# Reading a Thioredoxin-Like Surface: An Antibody Case Study

A tryptophan sits in a loop of this target, with a cysteine right after it and a helix beginning just beyond. The pair belongs to the Trp-Cys-Gly-Thr-Cys stretch, the classic active-site motif of the thioredoxin family. The protein is a thioredoxin domain-containing protein from Burkholderiales, and the binder is an antibody Fv, a heavy-chain and a light-chain variable domain. Every structure and every verdict on binding below is computed; none has been measured in a laboratory.

Target sequence: MSASEPLLIACLCAAWCGTCREYEPLFDSLRVEHPDAQFAWVDIEDNDEVLGPIDVENFPTLLIARGDTPLFFGTVLPHVQTLARLVQSAAEGNLPGVREMGLEGMPARIRALRSHDV

Starting antibody, heavy-chain then light-chain: VH: EVQLVESGGGLVKPGGSLKLSCAASGFSLRYGAYSWVRQSPEKRLEWVAEVHGPRGIAYYPDTLTGRFTISRDNAKNTLYLEMTSLRSEDTAMYYCASMTKSLDYWGQGTLVTVSA VL: DIVMTQSPSSLAVSVGEKVTMSCRSSQSITSIYRGKSYLAWFQQKPGQSPKMLIYWASTRASGVPDRFTGSGSGTDFTLTISSVQAEDLAVYYCKQWYLRQTFGGGTKLEIK

Modelled complex:
């Protein structure tokens, strides 16, 4: 894995989640500031195949990955400033890594959602 | 089989308090989002509280901040709305409602009347 | 808050006629990422609780007849009933759930 591999910042959400709905425009503002990263908004009720064996009950849940390697997976990011710090840390290679079982392949499955439309 | 049943409405004086219950059966309140929505005598619908997720994150309209509290007891599968400092404009039918894609269900409502 | 404005406030039609009613939001309620609008339509018949007809602006809820069609995006939304039936006597509300939740004032449909 190198720093040149694409960074993925994915927000796993459900339409019914009020916190997610309020978070969406904040997430987009950060996307504009980081054009080299891929930002994905994933409705897991519409795209449950991306989860594999993972059961996500708390929203928003954030996945950050470099290439196919997960760097962060967690549910406590209600503020854009917290997300901005995480994205910056990931870009700098300063995240400690993730040991959540079953995250393998999730970045690739999320990226594949974006490849089906222009 | 799937039901939301509200209770706890009644007549209360201005400045009083009331706690509404919404008992769910046929599904678990642990997942999804659930709301209290009220309908005034003029038939205006107003969302007054929402709770979602297993941790019970709660949301309120700015106009009701500090007076209404939504909570959920997952063991009893019951949603609550605690209302304080009640005013005459809080008189309404209070509905408990589902917000999930797989569930679109409203209870029958419980009437709250705030009058001297 | 996002203000939802419905028009007309009431209308009366004969069975079999086409009805169109509108709902306008004070700001866009369309998702940047999913391309869907956080807009739902509800029907409330006399003495009953509201019932969802349409969500995502155009998706019919389960069991809702084909004569009900939702359309629109951004800030302008329409509910159409292609051939009104007697049982469609109701008040129709739109709701946004993009930022918090707010309802329109309703459109009362009467059958002549």
């Amino acid at each position: 894995m190198s720093a040149s591999e694409p960074l993925l910042i994915a927000c796993l959400c459900a339409a019914w989640c009020g916190t997610c709905r309020e978070y969406e425009p904040l997430f987009d503002s950060l996307r504009v500031e980081h054009p080299d990263a891929q930002f994905a908004w994933v409705d897991i009720e519409d795209n449950d195949e991306v989860l594999g064996p993972i059961d996500v009950e708390n929203f928003p849940t954030l996945l950050i990955a470099r290439g196919d390697t997960p760097l962060f997976f967690g549910t406590v990011l209600p503020h854009v400033q917290t997300l901005a710090r995480l994205v910056q840390s990931a870009a700098e290679g300063n995240l400690p890594g993730v040991r959540e079982m079953g995250l393998e392949g999730m970045p690739a499955r999320i990226r594949a959602l974006r490849s089906h439309d222009v | 089989e799937v039901q939301l049943v509200e209770s706890g409405g009644g007549l209360v004086k201005p400045g009083g308090s009331l706690k509404l219950s919404c008992a769910a059966s046929g599904f678990s309140l642990r997942y999804g989002a659930y709301s209290w929505v009220r309908q005034s005598p003029e038939k205006r619908l107003e969302w007054v509280a929402e709770v979602h997720g297993p941790r019970g994150i709660a949301y309120y309209p700015d106009t009701l901040t500090g007076r209404f509290t939504i909570s959920r007891d997952n063991a009893k599968n019951t949603l609550y709305l605690e209302m304080t400092s009640l005013r005459s404009e809080d008189t309404a039918m209070y509905y408990c409602a589902s917000m999930t894609k797989s569930l679109d269900y409203w209870g029958q409502g419980t009437l709250v009347t705030v009058s001297a | 808050d996002i203000v939802m404005t419905q028009s007309p406030s009431s209308l009366a039609v004969s069975v079999g006629e086409k009805v169109t009613m509108s709902c306008r939001s004070s700001q866009s309620i369309t998702s940047i990422y999913r391309g869907k609008s956080y807009l739902a339509w509800f029907q409330q018949k006399p003495g009953q609780s509201p019932k969802m007809l349409i969500y995502w602006a155009s998706t019919r809820a389960s069991g809702v007849p084909d004569r009900f069609t939702g359309s629109g995006s951004g800030t302008d939304f329409t509910l159409t009933i292609s051939s009104v039936q007697a049982e469609d006597l109701a008040v129709y509300y739109c709701k946004q759930w993009y930022l918090r939740q707010t309802f329109g004032g309703g459109t009362k449909l009467e059958i002549k």

Residues are numbered sequentially along each chain as shown, not by an antibody numbering scheme. The tryptophan is the target's Trp16. Around it lie Ala15, Cys17 and the helix residues Gly18, Thr19, Arg21, Glu22 and Glu24. Trp41 and Asp43 lie on strands, and Glu45, Asp46, Glu57 and Asn58 in loops. The site is thus part aromatic and strongly acidic.

In the starting model, the heavy chain covers Trp16 and the start of the helix, while the light chain covers the rest of the helix and the strands. Each mutant below is compared with the parent, the best design so far, and replaces it only if it ranks higher.

## 1. Heavy-chain Ala33 and Thr100

The mutant has methionine in place of heavy-chain Ala33 and tyrosine in place of heavy-chain Thr100. It ranks lower in the computed comparison, so the parent stays. In the parent, Ala33, in the first heavy-chain loop (CDR-H1), rests against the target's Trp16, while Thr100, in CDR-H3, has no lasting contact. Both swaps add bulk, which may be hard to fit here, but the mutant's interface is not modelled with confidence and the two effects cannot be separated.

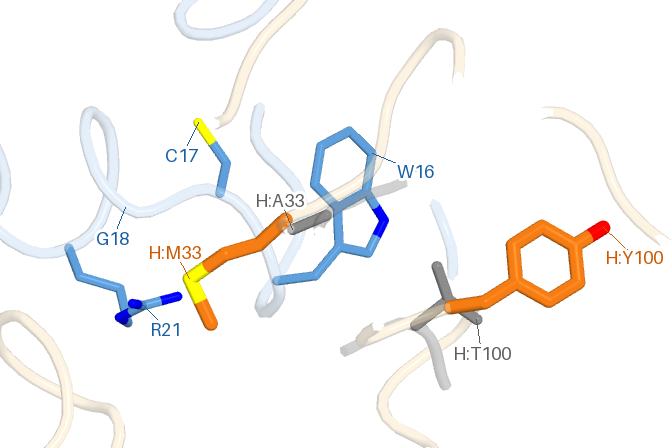
Heavy-chain Ala33 to methionine and Thr100 to tyrosine, laid onto the parent's pose, with old side chains in gray, new ones in orange and the target's Trp16, Cys17, Gly18 and Arg21 in blue. Here and below, any dashes link polar atoms that lie close in one sampled model; only those that persist from model to model count as bonds in the text.

## 2. Heavy-chain Ala33 to valine

Valine in place of heavy-chain Ala33 is the only swap here, and it brings a large predicted loss. The parent is kept. Alanine's small methyl group packs against the target's Trp16; valine is also nonpolar but bulkier. The likely problem is therefore size rather than polarity, though the model of the mutant is too uncertain to show what happens to the contact.

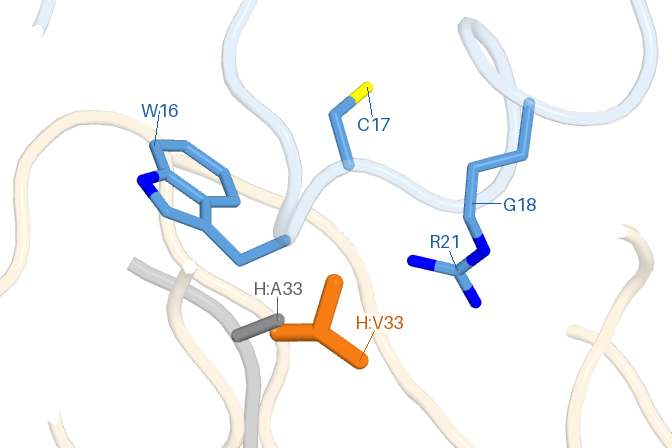
Heavy-chain Ala33 to valine, laid onto the parent's pose near the target's Trp16, Cys17, Gly18 and Arg21.

## 3. Heavy-chain Tyr31 and light-chain Arg100

Here lysine takes the place of heavy-chain Tyr31, and tyrosine that of light-chain Arg100. The mutant is predicted to bind far more weakly, and the parent carries on. Tyr31, in CDR-H1, has no steady contact in the parent. Arg100, in the third light-chain loop (CDR-L3), forms a salt bridge with the target's Glu22. Tyrosine cannot replace that positive charge, which may explain part of the loss. The new interface is not confidently modelled, and this mutant alone cannot say how much lysine contributes.

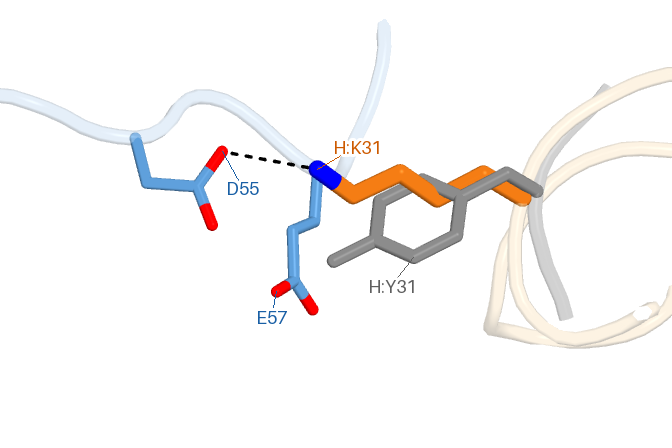
Heavy-chain Tyr31 to lysine, shown with the target's Asp55 and Glu57.

## 4. Heavy-chain Pro54 to lysine

With lysine in place of heavy-chain Pro54, computed binding goes down and the parent is unchanged. Pro54, in CDR-H2, packs on the target's Glu57. On charge alone, lysine looks attractive beside a glutamate, so the result is a useful caution. A long, flexible side chain may suit this spot less well than a compact one, but no reliable pose is available to test the idea.

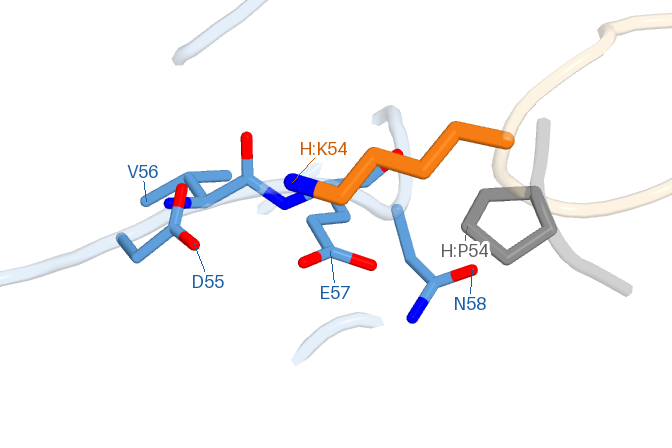
Heavy-chain Pro54 to lysine, laid onto the parent's pose beside the target's Asp55, Val56, Glu57 and Asn58.

## 5. Light-chain Arg100 to alanine

Alanine in place of light-chain Arg100 is a single swap, and it ranks far lower by prediction. The parent holds. Alanine has neither the charge nor the reach to keep the parent's salt bridge with the target's Glu22. Losing that ionic partner is the likeliest reason for the drop, although the mutant's own contacts are not confidently modelled.

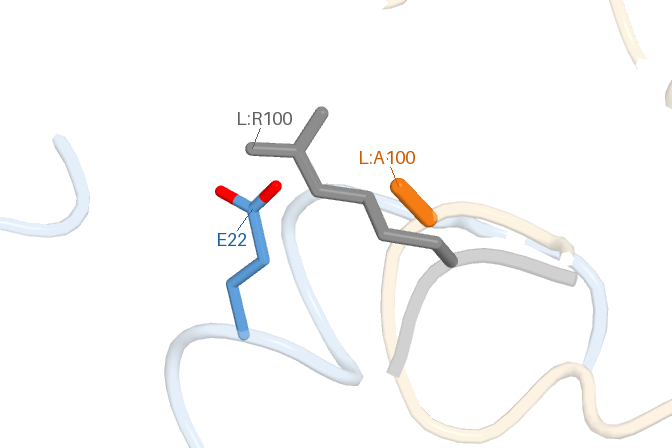
Light-chain Arg100 to alanine, opposite the target's Glu22.

## 6. Light-chain Arg34 to tyrosine

Tyrosine in place of light-chain Arg34 gives a large predicted gain, and the mutant becomes the new parent. In CDR-L1, Arg34 packs on the target's Asp43 and forms a salt bridge with it. Tyr34 gives up the salt bridge but hydrogen-bonds to Asp43 and to the backbone of Ala15, and packs on Ala15, Trp41 and Asp43. An aromatic ring with a polar hydroxyl probably suits this mixed surface better than charge alone.

The neighbors shift too. Light-chain Ile32 gains a backbone hydrogen bond to the target's Glu24 and packs on Glu24 and Pro25, while light-chain Tyr33 loses its hydrogen bonds to Asp28 and Arg31.

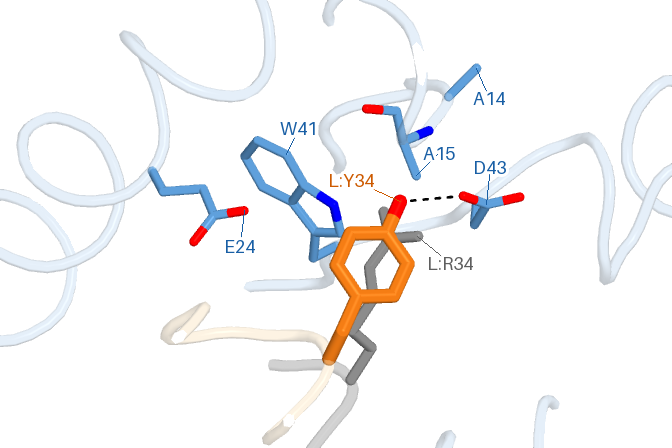
Light-chain Arg34 to tyrosine, among the target's Ala14, Ala15, Glu24, Trp41 and Asp43.

## 7. Heavy-chain Pro54 and Arg55

This mutant puts alanine in place of heavy-chain Pro54 and glutamate in place of heavy-chain Arg55. It is predicted to bind more tightly, and both swaps are carried forward. Pro54 only packs on the target's Glu57. Ala54 keeps that packing and adds backbone hydrogen bonds to Glu57 and Asn58. Arg55 packs on Asn58 and hydrogen-bonds to it; Glu55 still packs there, now with a hydrogen bond from its backbone. The gain may come from a loop backbone better able to bond once proline is gone, but the swaps were made together and neither can claim the credit.

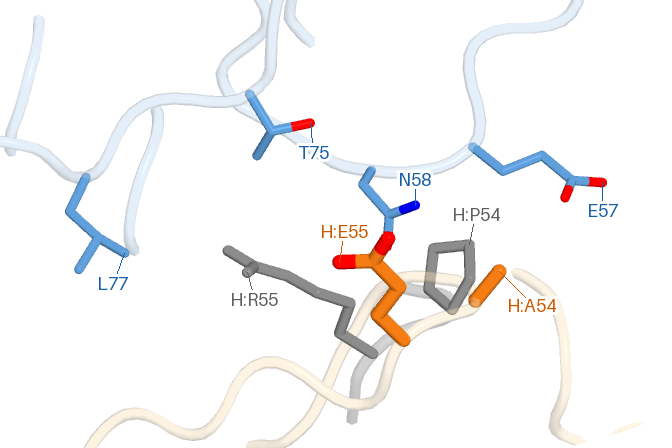
Heavy-chain Pro54 to alanine and Arg55 to glutamate, with the target's Glu57, Asn58, Thr75 and Leu77.

## 8. Heavy-chain Ala33 to methionine

Methionine in place of heavy-chain Ala33 is now tried alone on the improved parent. Computed binding goes down, and the parent stays. This time the pose is clear: Met33 packs on the target's Trp16, as alanine does, and reaches Cys17 as well. Elsewhere, the backbone hydrogen bond from heavy-chain Glu55 to Asn58 disappears. More contact at one residue does not mean a better interface, and the extra bulk may be disturbing the fit around it.

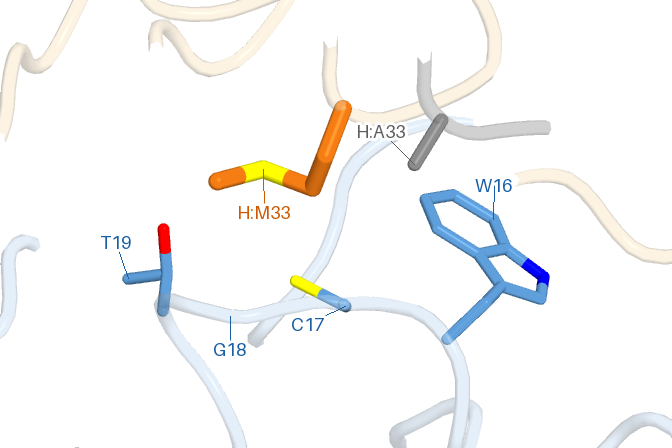
Heavy-chain Ala33 to methionine, near the target's Trp16, Cys17, Gly18 and Thr19.

## 9. Heavy-chain Tyr31 and light-chain Tyr34

Threonine replaces heavy-chain Tyr31, and arginine returns in place of light-chain Tyr34. The predicted loss is large, leaving the parent in place. In this parent, Tyr31 packs on the target's Trp16 and Glu45 and hydrogen-bonds to Glu45; Thr31 makes no steady contact. Arg34 regains its salt bridge with Asp43 but loses the hydrogen bond to the backbone of Ala15. Threonine is probably too small to replace the tyrosine, though the pairing leaves each swap's share unknown.

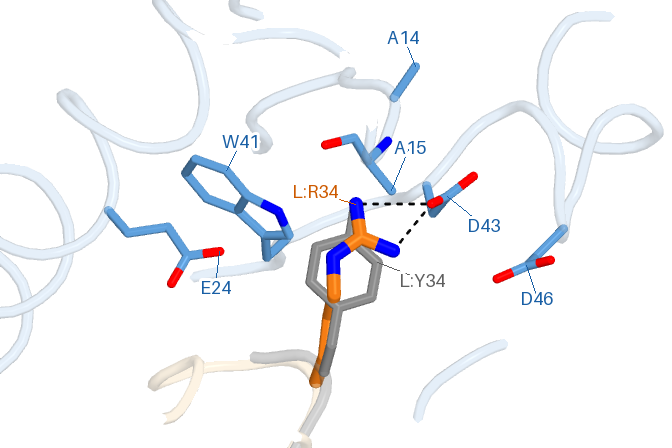
Light-chain Tyr34 to arginine, near the target's Ala14, Ala15, Glu24, Trp41, Asp43 and Asp46.

## 10. Heavy-chain His52 and light-chain Gly35

Glutamate stands in place of heavy-chain His52, and lysine in place of light-chain Gly35. The mutant ranks higher in the computed comparison and becomes the parent. His52, in CDR-H2, packs on the target's Trp16 and Cys17 and hydrogen-bonds to Thr19. Glu52 gives up Trp16 but keeps Cys17 and the Thr19 bond, and adds hydrogen bonds to the backbone of Gly18 and Thr19. Glutamate's polar, charged end may serve this hydrogen-bonding spot better. Light-chain residue 35 has no steady contact before or after, yet its part in the gain is untested. Heavy-chain Lys101 also gains a hydrogen bond to the backbone of Glu45.

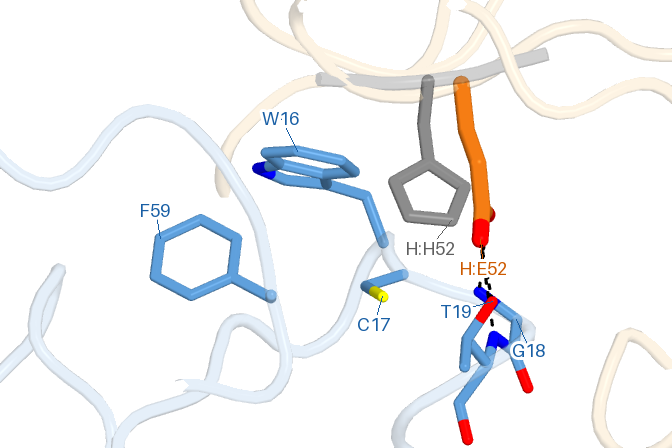
Heavy-chain His52 to glutamate, beside the target's Trp16, Cys17, Gly18, Thr19 and Phe59.

## 11. Heavy-chain Gly32 and light-chain Tyr34

With serine in place of heavy-chain Gly32 and threonine in place of light-chain Tyr34, the mutant is predicted to bind far more weakly. The parent remains. Residue 32 makes only slight contact with the target's Trp16 in either form. At light-chain position 34 the change is stark: tyrosine's contacts with Ala15 and Asp43 vanish, and threonine just grazes Trp41. Threonine probably lacks the size to fill this place. Heavy-chain Tyr31 also moves from Trp16 and Glu45 to Glu57, so serine's influence cannot be excluded.

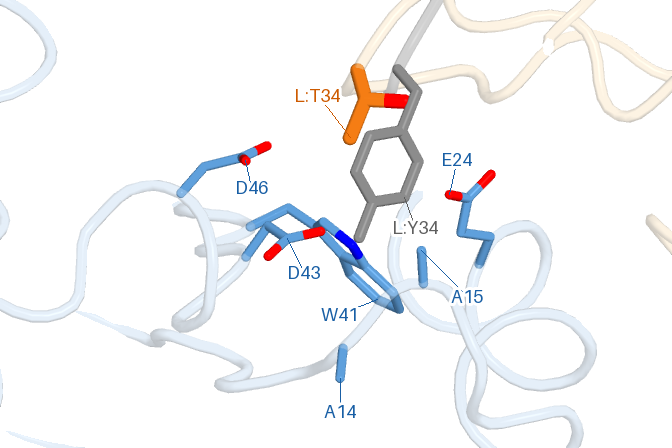
Light-chain Tyr34 to threonine, near the target's Ala14, Ala15, Glu24, Trp41, Asp43 and Asp46.

## 12. Heavy-chain Glu52 and light-chain Tyr33

Aspartate replaces heavy-chain Glu52, and methionine replaces light-chain Tyr33. Computed binding goes down, so neither swap is kept. Asp52 loses every steady contact that Glu52 makes with the target's Cys17, Gly18 and Thr19; the charge is the same, but the shorter side chain may not reach. Met33 still packs on Glu24, Phe27 and Trp41, adding Asp28, but loses tyrosine's hydrogen bond to the backbone of Asp28. The loss cannot be divided between the two.

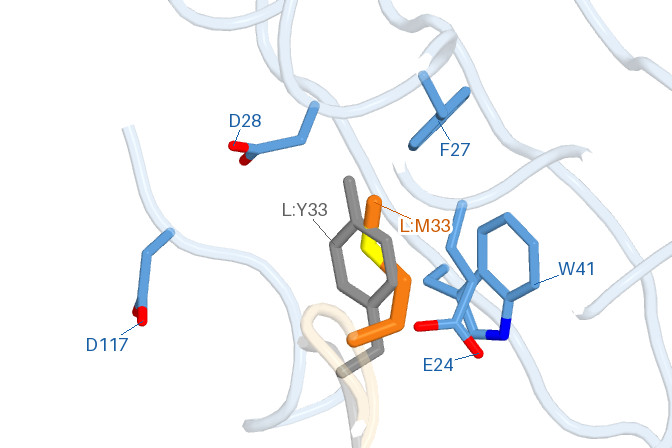
Light-chain Tyr33 to methionine, among the target's Glu24, Phe27, Asp28, Trp41 and Asp117.

## 13. Light-chain Tyr33 and Thr59

Phenylalanine takes the place of light-chain Tyr33, and asparagine that of light-chain Thr59. The predicted ranking is essentially level, and the parent is retained. Phe33 loses the hydrogen bond to the backbone of the target's Asp28 but packs on Glu24, Phe27, Asp28 and Trp41. Keeping the aromatic ring may make up for the missing hydroxyl. Residue 59 has no steady contact in either form.

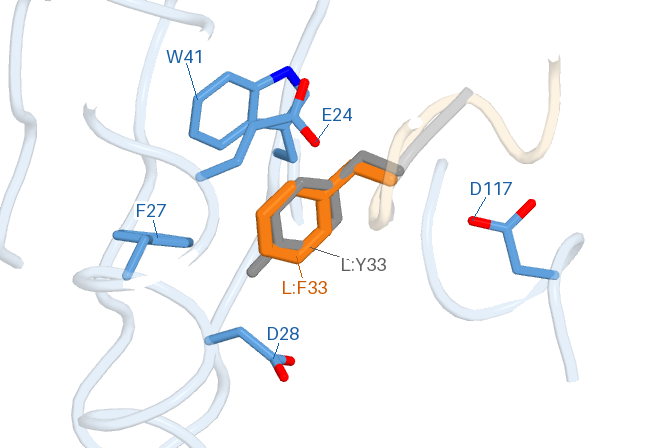
Light-chain Tyr33 to phenylalanine, among the target's Glu24, Phe27, Asp28, Trp41 and Asp117.

## 14. Light-chain Tyr33 and Leu99

Histidine stands in place of light-chain Tyr33, and threonine in place of light-chain Leu99. The mutant ranks lower by computation, and the parent stands. His33 still packs on the target's Glu24 and Trp41 but loses Phe27 and the hydrogen bond to Asp28. Thr99 loses leucine's packing on Glu22, and light-chain Trp97 and Tyr98 no longer pack on Arg21. Both new side chains are more polar than nonpolar packing favors, a plausible but unseparated cause.

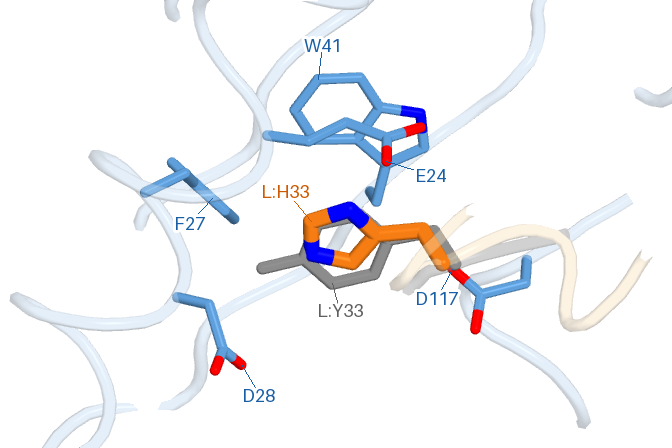
Light-chain Tyr33 to histidine, among the target's Glu24, Phe27, Asp28, Trp41 and Asp117.

## The design that emerges

The best design is the mutant with heavy-chain Glu52 and light-chain Lys35, which also carries heavy-chain Ala54 and Glu55 and light-chain Tyr34. It is predicted to bind far more tightly than the starting antibody.

Final antibody, heavy-chain then light-chain: VH: EVQLVESGGGLVKPGGSLKLSCAASGFSLRYGAYSWVRQSPEKRLEWVAEVEGAEGIAYYPDTLTGRFTISRDNAKNTLYLEMTSLRSEDTAMYYCASMTKSLDYWGQGTLVTVSA VL: DIVMTQSPSSLAVSVGEKVTMSCRSSQSITSIYYKKSYLAWFQQKPGQSPKMLIYWASTRASGVPDRFTGSGSGTDFTLTISSVQAEDLAVYYCKQWYLRQTFGGGTKLEIK

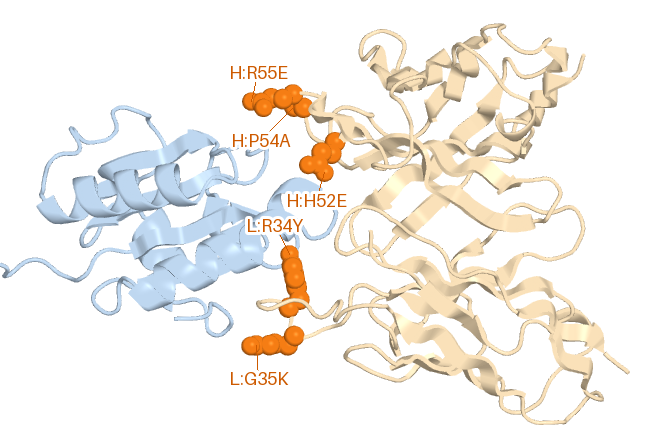
The whole final complex, with the target in pale blue, the binder in pale orange and the side chains that differ from the start as orange spheres.

## What this target wants from a binder

The predictions favor tyrosine at light-chain position 34, where a ring and a hydroxyl together meet the target's Ala15 and Asp43. Arginine is clearly worse there when tested alone in the starting design, and threonine fares badly in a paired mutant. Next door, position 33 favors an aromatic ring against Phe27 and Trp41: tyrosine and phenylalanine rank alike, while methionine and histidine sit in weaker mutants that also carry other swaps.

Near Trp16, heavy-chain position 33 favors alanine; valine and methionine each rank lower alone. Tyrosine seems worth keeping at heavy-chain position 31, though its replacements were only tried in pairs. At heavy-chain position 52, glutamate looks well suited to Gly18 and Thr19, and aspartate looks too short, again with the doubt that paired swaps leave.

Against the acidic surface, light-chain Arg100 is best kept, since alanine alone costs much in the starting design. Its salt bridge with Glu22 is not a steady feature of the final model, however, so the reason is less certain than the result. Positive charge is no universal answer either: lysine at heavy-chain position 54 ranks lower, whereas alanine there belongs to an improved pair. What the predictions advise against is bulk beside Trp16, small side chains where tyrosine spans a mixed surface, and charge added without regard to fit.